Reading an antibody interface with a ThiS family protein

The target, a ThiS family protein from Eubacteriales: MSKIFYYGALREITGRKEEVFDIHDVKGCLASIRVKYGRLAYKEARRSLITLNGISIVSLDNYRTKVKPEDEVRFLTVCGGG

The starting antibody variable domains: VH: QVQLQESGPGLVKPSETLSLTCTVSGGSISSGHLFWGWIRQPPGKGLEWIGSIFGSRYPFYNPSLKSRVTISVDTSKNQFSLKMNSMTAADTAVYYCARDINYKNSRGHYMLLFGFGYWGQGTLVTVSS VL: QSALTQPPSVSGAPGQRVAISCTGSSANISAGNYVHWYQQLPRTAPKLLIYGNSNRPSGVPDRFSGSQSGTSASLVITGLQPEDEADYFCQSLDDIFSQWVFGTGTKVTVL

In silico complex, binder last:
């Protein structure tokens, strides 16, 4: 089971700071969020800067980035300007 | 190594838009996968974070300023910019650009620390009629 | 709501020890977010002094040390020297608003 952390607006939408999912990649994490919290949470999660153990998935394999048991996935929700 | 230099007008009239540019040398904005930020300091006062952008795609703004702030990246010029609308005298400050701390873990992966490792020299922006 | 609290000033004689507190909340320092410290000499840009709670960048003397416990962080200067007279700021991430927050700043005076 892997730990998921929610930041900003996603923390308010989910009502959680953190939770645990049984997932194998970031795409699976996004799917679990959609199933549990619905489309709005999924859209916010997809807009987020996502890290695996403090490393941006942009420098890994993006949504195909593998997630191991006990890994930490963080969703930092961006804010639009203006 | 990495060097940052702010450029833009030193004087802005009330209600006008401030436009500042930070030119980066000794590193690439598009290749770094790093945060790039703007911070300001009113004369004799503390530091206030304005906003940061990760790479070219993930902007984060100070909630108190977000309605009038836009940060953008021009990768072809290796620059990132600040636009701040509706300037008032309260916006008079030294404006700094900065880059996140460069930290690699023991396995060579770049870690995000959400800090400011390198700073420009700052540019004073005065808002006056 | 989003500022880290520091004492406005601390002072010490050369050679003495001074400590600067940085007090936050469960959304920043207690959430496990790193605390960074910056030194700002008069009329200059801030400079990274301590990162990741306790790490010194290359070129920062070992008389500067940082620590974090609970909702607070601390910067300690031992063997205080005249060139340490500056403003010092702590900084951390705040989880609730996904924002970088600075401390209120501390002026260190060398007597």
């Amino acid at each position: 089971m892997s730990k998921i952390f929610y930041y900003g607006a996603l923390r308010e939408i989910t009502g959680r700071k953190e939770e645990v999912f049984d997932i194998h990649d970031v795409k699976g994490c996004l799917a679990s969020i959609r199933v549990k919290y619905g489309r709005l949470a999924y859209k916010e999660a997809r807009r987020s800067l996502i890290t695996l153990n403090g490393i941006s998935i942009v420098s890994l394999d993006n949504y195909r980035t593998k997630v191991k048991p006990e890994d930490e996935v963080r969703f930092l929700t961006v804010c639009g300007g203006g | 190594q990495v060097q940052l230099q702010e450029s833009g007008p030193g004087l802005v009239k009330p209600s006008e838009t401030l436009s500042l540019t930070c030119t980066v040398s000794g590193g690439s904005i598009s290749s770094g996968h790093l945060f790039w930020g703007w911070i300001r300091q009113p004369p004799g006062k503390g530091l206030e974070w304005i906003g940061s952008i990760f790479g070219s795609r993930y902007p984060f703004y100070n909630p108190s300023l977000k309605s009038r702030v836009t940060i953008s990246v021009d990768t072809s010029k290796n620059q990132f910019s600040l636009k701040m609308n509706s300037m008032t005298a309260a916006d008079t400050a030294v404006y700094y650009c900065a880059r996140d701390i460069n930290y690699k873990n023991s396995r060579g992966h770049y870690m995000l620390l959400f800090g400011f490792g390198y700073w420009g020299q700052g540019t004073l922006v005065t808002v006056s009629s | 709501q989003s500022a880290l609290t520091q004492p406005p000033s601390v002072s010490g004689a050369p050679g003495q020890r001074v400590a600067i507190s940085c007090t936050g909340s469960s959304a920043n320092i207690s959430a496990g977010n790193y605390v960074h410290w910056y030194q700002q000499l008069p009329r200059t840009a801030p400079k990274l002094l301590i990162y990741g709670n306790s790490n010194r960048p290359s070129g920062v003397p070992d008389r500067f040390s940082g620590s974090q416990s609970g909702t607070s962080a601390s910067l300690v200067i031992t063997g205080l020297q005249p060139e340490d007279e500056a403003d010092y700021f702590c900084q951390s991430l705040d989880d609730i608003f996904s924002q970088w927050v600075f401390g209120t700043g501390t002026k260190v005076t060398v007597l």

Residues are numbered sequentially along each chain. All structures and outcomes here are computed, and none has been tested by experiment.

The site includes target strand residues Y7, L49 and L76, the G54–S56 loop and the tail around V78 and C79. Heavy-chain F35, F54, Y58 and F60 surround target L49, while the third heavy-chain loop meets target G54, I55, L60 and L76. Light-chain D95 reaches target Y7, G8 and R11. Each variant is compared with the template, the best design so far, which stays unless bettered.

What follows from heavy-chain F to W at position 54, Y to S at 58 and P to F at 59?

Result: The variant is a far poorer predicted binder. It has no reliable placement on the target. Both original rings lie against target L49, so enlarging one and removing the other may spoil the fit.

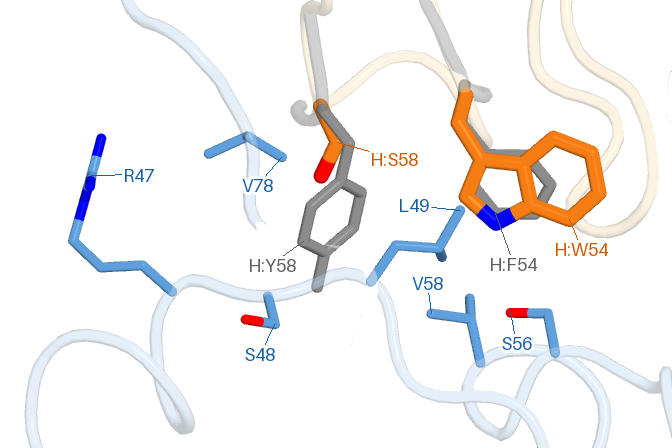
Heavy-chain F54W and Y58S overlaid on the earlier pose near target S48, L49 and S56, with old side chains gray, new ones orange and target residues blue. Throughout, dashed lines are the polar contacts of just the one model drawn; the text goes by what most predictions agree on, which may be fewer bonds.

How about heavy-chain F to L at position 60, N to W at 105 and M to H at 111?

Result: These substitutions are expected to reduce affinity sharply. No dependable complex emerges. F60 covers target L49, L76 and V78, and M111 meets G54 and I55, so lost nonpolar contact is one possible cause.

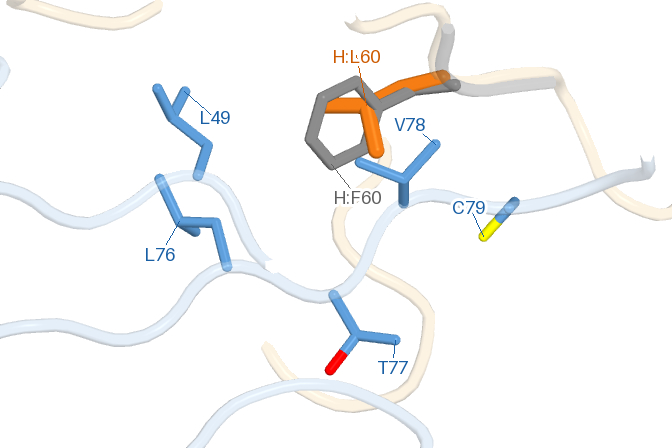
Heavy-chain F60L beside target L49, L76 and V78.

What do heavy-chain F to L at position 54, Y to F at 58 and Y to F at 110 do?

Result: The variant is far inferior by the score. Its binding mode is uncertain. Two substitutions merely remove hydroxyls, whereas the one at 54 takes a ring away from target L49 and S56.

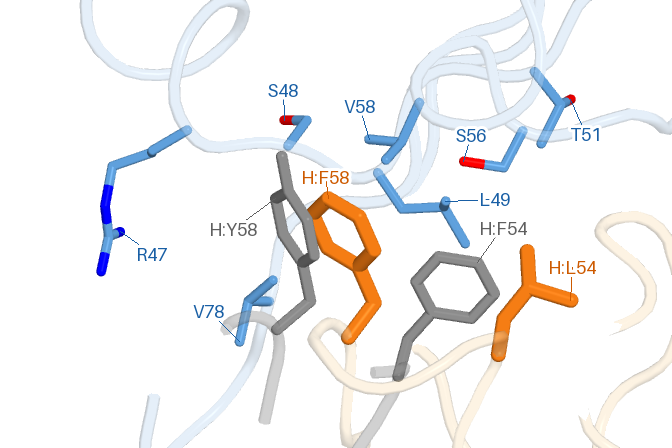
Heavy-chain Y58F and F54L near target S48, L49 and S56.

What if heavy-chain Y to F at positions 58 and 110 come with H to R at 109?

Result: This is expected to hurt. R109 forms a salt bridge with target D71 and a hydrogen bond to the E70 backbone, but gives up histidine's contacts with I55 and L60. F58 still meets target L49. Since a defined complex survives both hydroxyl removals, L54 becomes the likelier culprit in the previous variant.

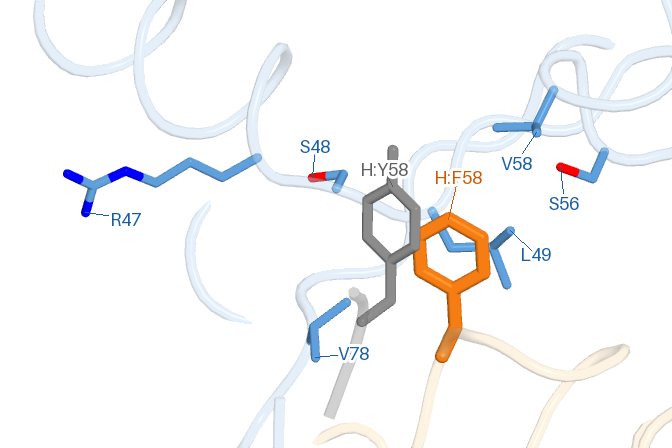
Heavy-chain Y58F near target S48, L49, V58 and V78.

What comes of heavy-chain L to K at position 112 and F to L at 114, with light-chain I to L at 96?

Result: The set is predicted to destabilize the complex severely. The antibody finds no settled position. L112 normally makes a backbone hydrogen bond with target G54, and F114 rests against L76. A new charge or a smaller side chain could unsettle this loop.

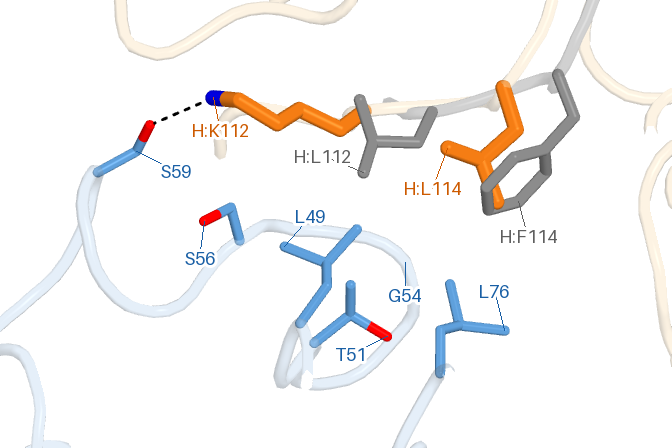
Heavy-chain L112K and F114L near target G54 and L76.

How do heavy-chain P to L at position 59, F to Y at 60 and M to L at 111 fare?

Result: They are expected to enhance affinity, and all three enter the template. Y60 keeps contact with target L76 and V78 and adds a hydrogen bond to the L76 backbone, plausibly through its hydroxyl. Position 59 loses its backbone bond with target C79, and L111 stays against G54. Light-chain L93 now meets target Y7, and light-chain S98 bonds to the T77 backbone. No single substitution can take the credit.

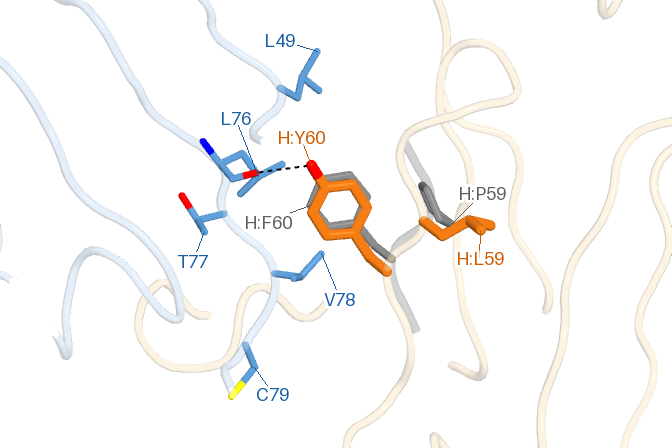
Heavy-chain F60Y and P59L beside target L76, V78 and C79.

What does light-chain S to Y at position 30 do?

Result: The variant is a better predicted binder and becomes the template. Serine only grazes target K17, while tyrosine lies against it. A broad ring probably suits lysine's long hydrocarbon stem.

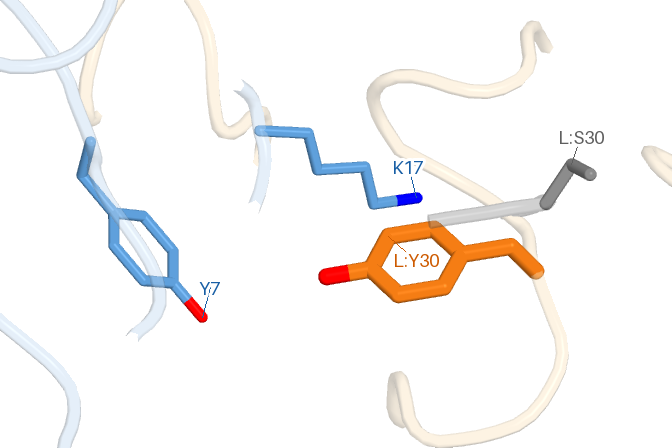
Light-chain S30Y with target Y7 and K17.

What about heavy-chain G to A at position 32 and Y to L at 110, with light-chain D to I at 95?

Result: A large drop in affinity is predicted. I95 keeps the Y7 contact and G8 backbone bond on the target, but cannot form aspartate's salt bridge with R11. Light-chain S26 and S98 also lose hydrogen bonds. The heavy-chain positions hardly engage the target, which makes the missing charge the leading suspect.

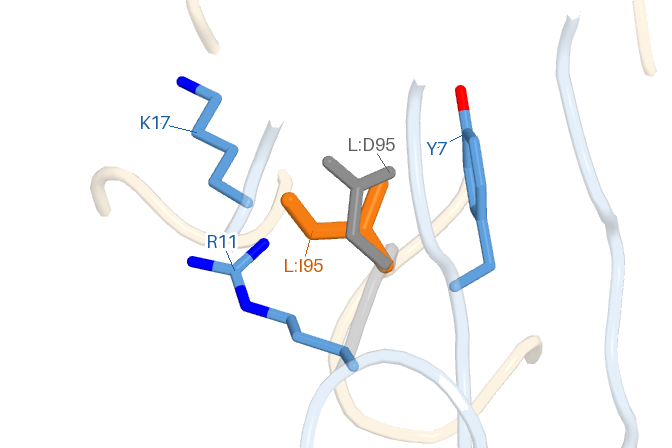
Light-chain D95I near target Y7 and R11.

How does heavy-chain L to F at position 59 compare?

Result: It is inferior by the score. Either side chain only brushes target V78, so local contacts do not explain this. Light-chain Y30 loses its contact with target K17, hinting at a shift across the interface.

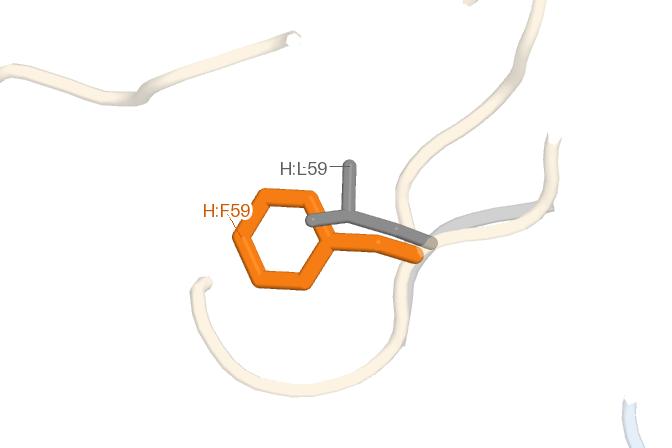
Heavy-chain L59F, with no target residue close enough to be drawn.

What happens with heavy-chain F to Y at position 54 and Y to W at 60, plus light-chain F to W at 97?

Result: The combination is expected to hurt badly. Y54 adds a hydrogen bond to target S56, and W60 reaches more residues, bonding to the backbone of T77 in place of L76. However, light-chain position 97 loses target C79, and light-chain S26 and Y30 lose K17. The heavy chain's gains may come at the light chain's expense.

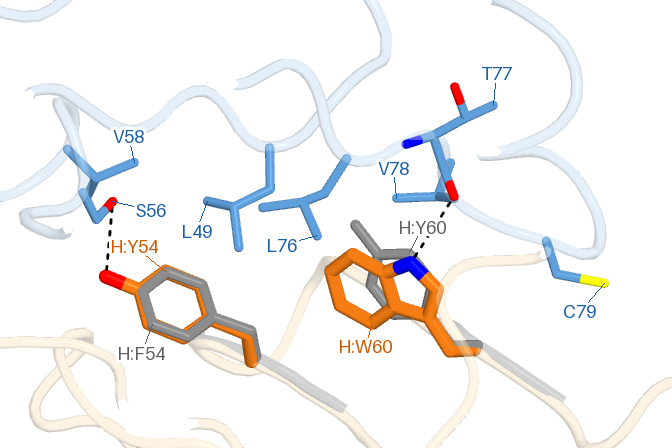
Heavy-chain Y60W and F54Y near target L49, S56, L76 and T77.

What of heavy-chain Y to L at position 110, with light-chain D to Y at 95 and F to M at 97?

Result: Predicted affinity falls steeply. Y95 touches target Y7 and L76 but lacks both the R11 salt bridge and the G8 bond, and M97 leaves C79. Nonpolar contact seems a poor replacement for the charge pair, although both variants lacking D95 also carry heavy-chain L110.

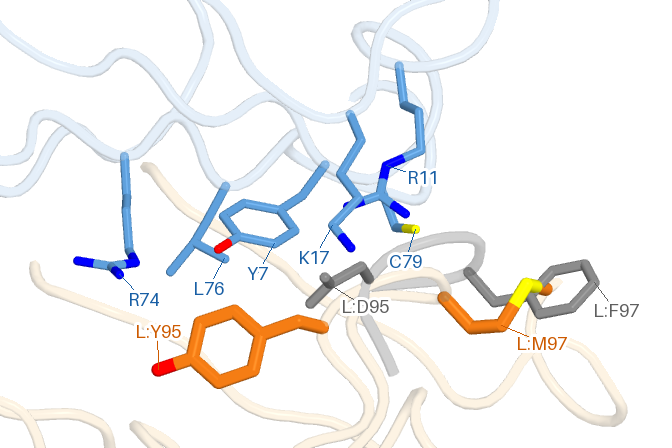
Light-chain D95Y and F97M near target Y7, R11, L76 and C79.

Where do heavy-chain L to F at position 59, Y to R at 60 and Y to G at 110 lead?

Result: The variant is a much poorer predicted binder. No convincing arrangement is found. Arginine brings charge to where a ring meets target L76 and V78, and glycine may loosen the third heavy-chain loop.

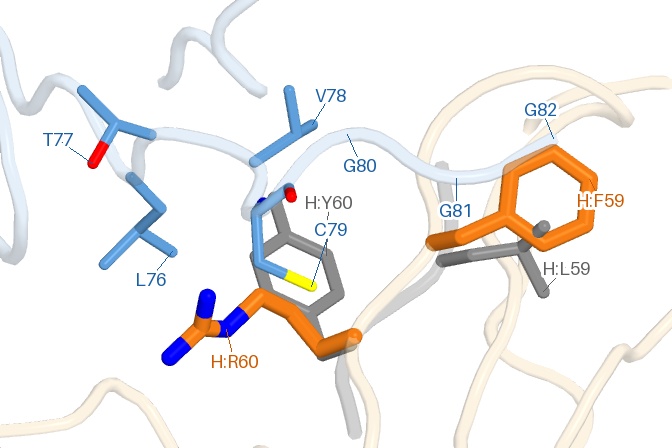
Heavy-chain Y60R and L59F near target L76, V78 and C79.

How do heavy-chain Y to K at position 58 and F to L at 114 behave alongside light-chain Y to H at 30?

Result: They are predicted to destabilize the complex greatly. Its geometry is left unresolved. The replaced rings contact target S48 and L49, L76, and K17 respectively, so any of the three could matter.

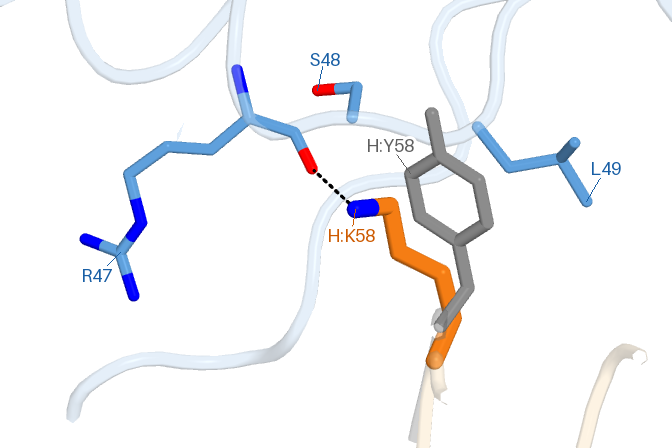
Heavy-chain Y58K near target R47, S48 and L49.

What is the effect of heavy-chain F to L at positions 35 and 54, with light-chain F to R at 97?

Result: Affinity is expected to be much reduced. The model cannot place the antibody with confidence. Two rings leave target L49 and another leaves C79, again suggesting that leucine covers too little at position 54.

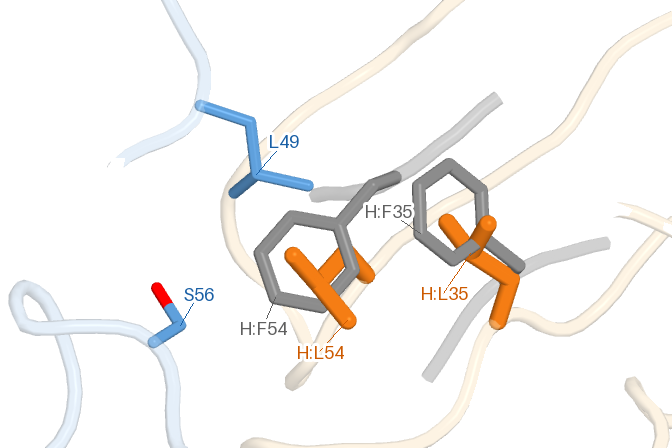
Heavy-chain F54L and F35L beside target L49 and S56.

What about heavy-chain Y to F at position 60, with light-chain I to T at 96 and F to W at 97?

Result: The variant is a poorer predicted binder. F60 regains target L49 but loses the L76 backbone bond, and W97 again misses C79. Light-chain contacts with target Y7, G8 and K17 also thin out. This fits a useful role for the hydroxyl without isolating it.

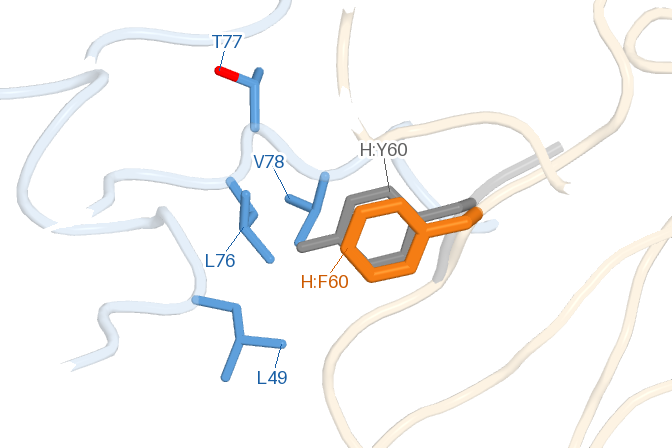
Heavy-chain Y60F beside target L49, L76 and V78.

What does heavy-chain Y to R at position 58 do?

Result: This substitution alone is expected to hurt greatly. No trustworthy complex remains. Tyrosine covers target S48 and L49, whereas arginine would bring positive charge near R46 and R47. Variants with serine or lysine here also lack a defined complex, so the ring probably matters beyond any repulsion.

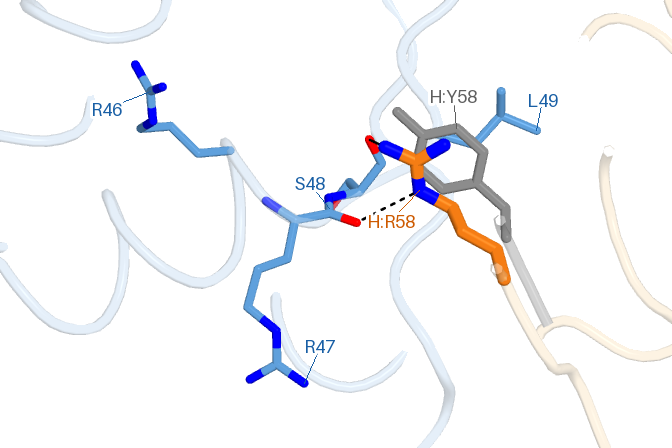
Heavy-chain Y58R near target R46, R47, S48 and L49.

What follows from heavy-chain Y to W at position 110, with light-chain Y to E at 30 and G to R at 32?

Result: The variant is inferior by the score. E30 makes no lasting contact with target K17 despite their opposite charges. R32 pairs with target E72 but also sits near R74, which may offset the gain. W110 stays peripheral.

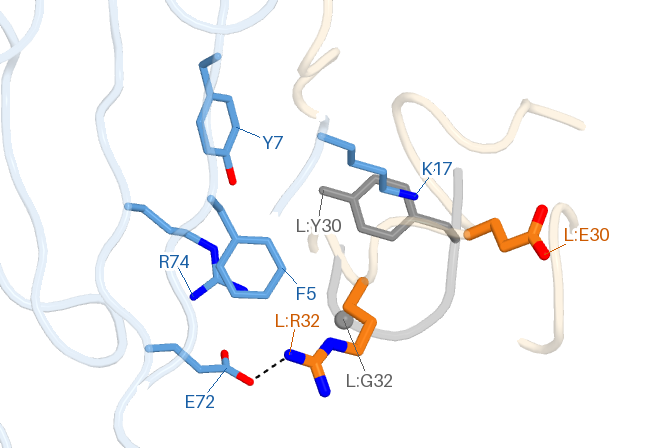
Light-chain G32R and Y30E near target K17, E72 and R74.

The best design overall is a far better predicted binder than the start, with a confidently modelled interface. It carries heavy-chain P to L at position 59, F to Y at 60 and M to L at 111, and light-chain S to Y at 30.

Its sequence is: VH: QVQLQESGPGLVKPSETLSLTCTVSGGSISSGHLFWGWIRQPPGKGLEWIGSIFGSRYLYYNPSLKSRVTISVDTSKNQFSLKMNSMTAADTAVYYCARDINYKNSRGHYLLLFGFGYWGQGTLVTVSS VL: QSALTQPPSVSGAPGQRVAISCTGSSANIYAGNYVHWYQQLPRTAPKLLIYGNSNRPSGVPDRFSGSQSGTSASLVITGLQPEDEADYFCQSLDDIFSQWVFGTGTKVTVL

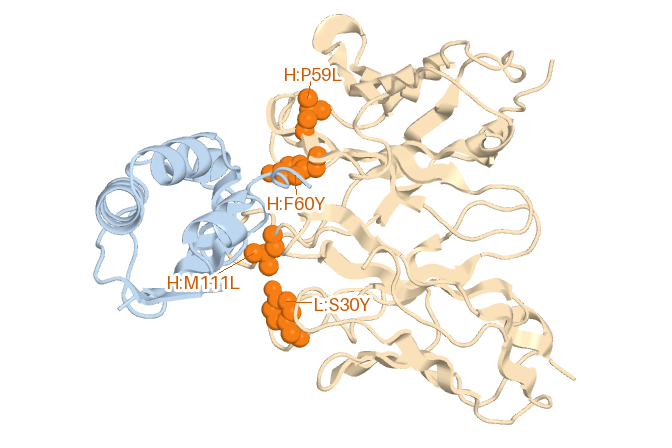
The final complex, with the target pale blue, the binder pale orange and side chains that differ from the start as orange spheres.

For this target, the predictions favor aromatic rings at heavy-chain 35, 54 and 58 around target L49, and at heavy-chain 114 against L76. They favor tyrosine at heavy-chain 60, which combines nonpolar contact with a backbone hydrogen bond, and leucine over phenylalanine at 59. Heavy-chain H109, L111 and L112 cover the target's G54–I55 loop. In the light chain, the preferred residues are tyrosine at 30 against target K17, aspartate at 95 opposite R11 and phenylalanine at 97 against C79.

The predictions argue against shrinking these rings, placing positive charge at heavy-chain 58, or adding contacts at the cost of existing ones. The evidence is firmest at light-chain 30 and heavy-chain 58 and 59, where substitutions were made singly.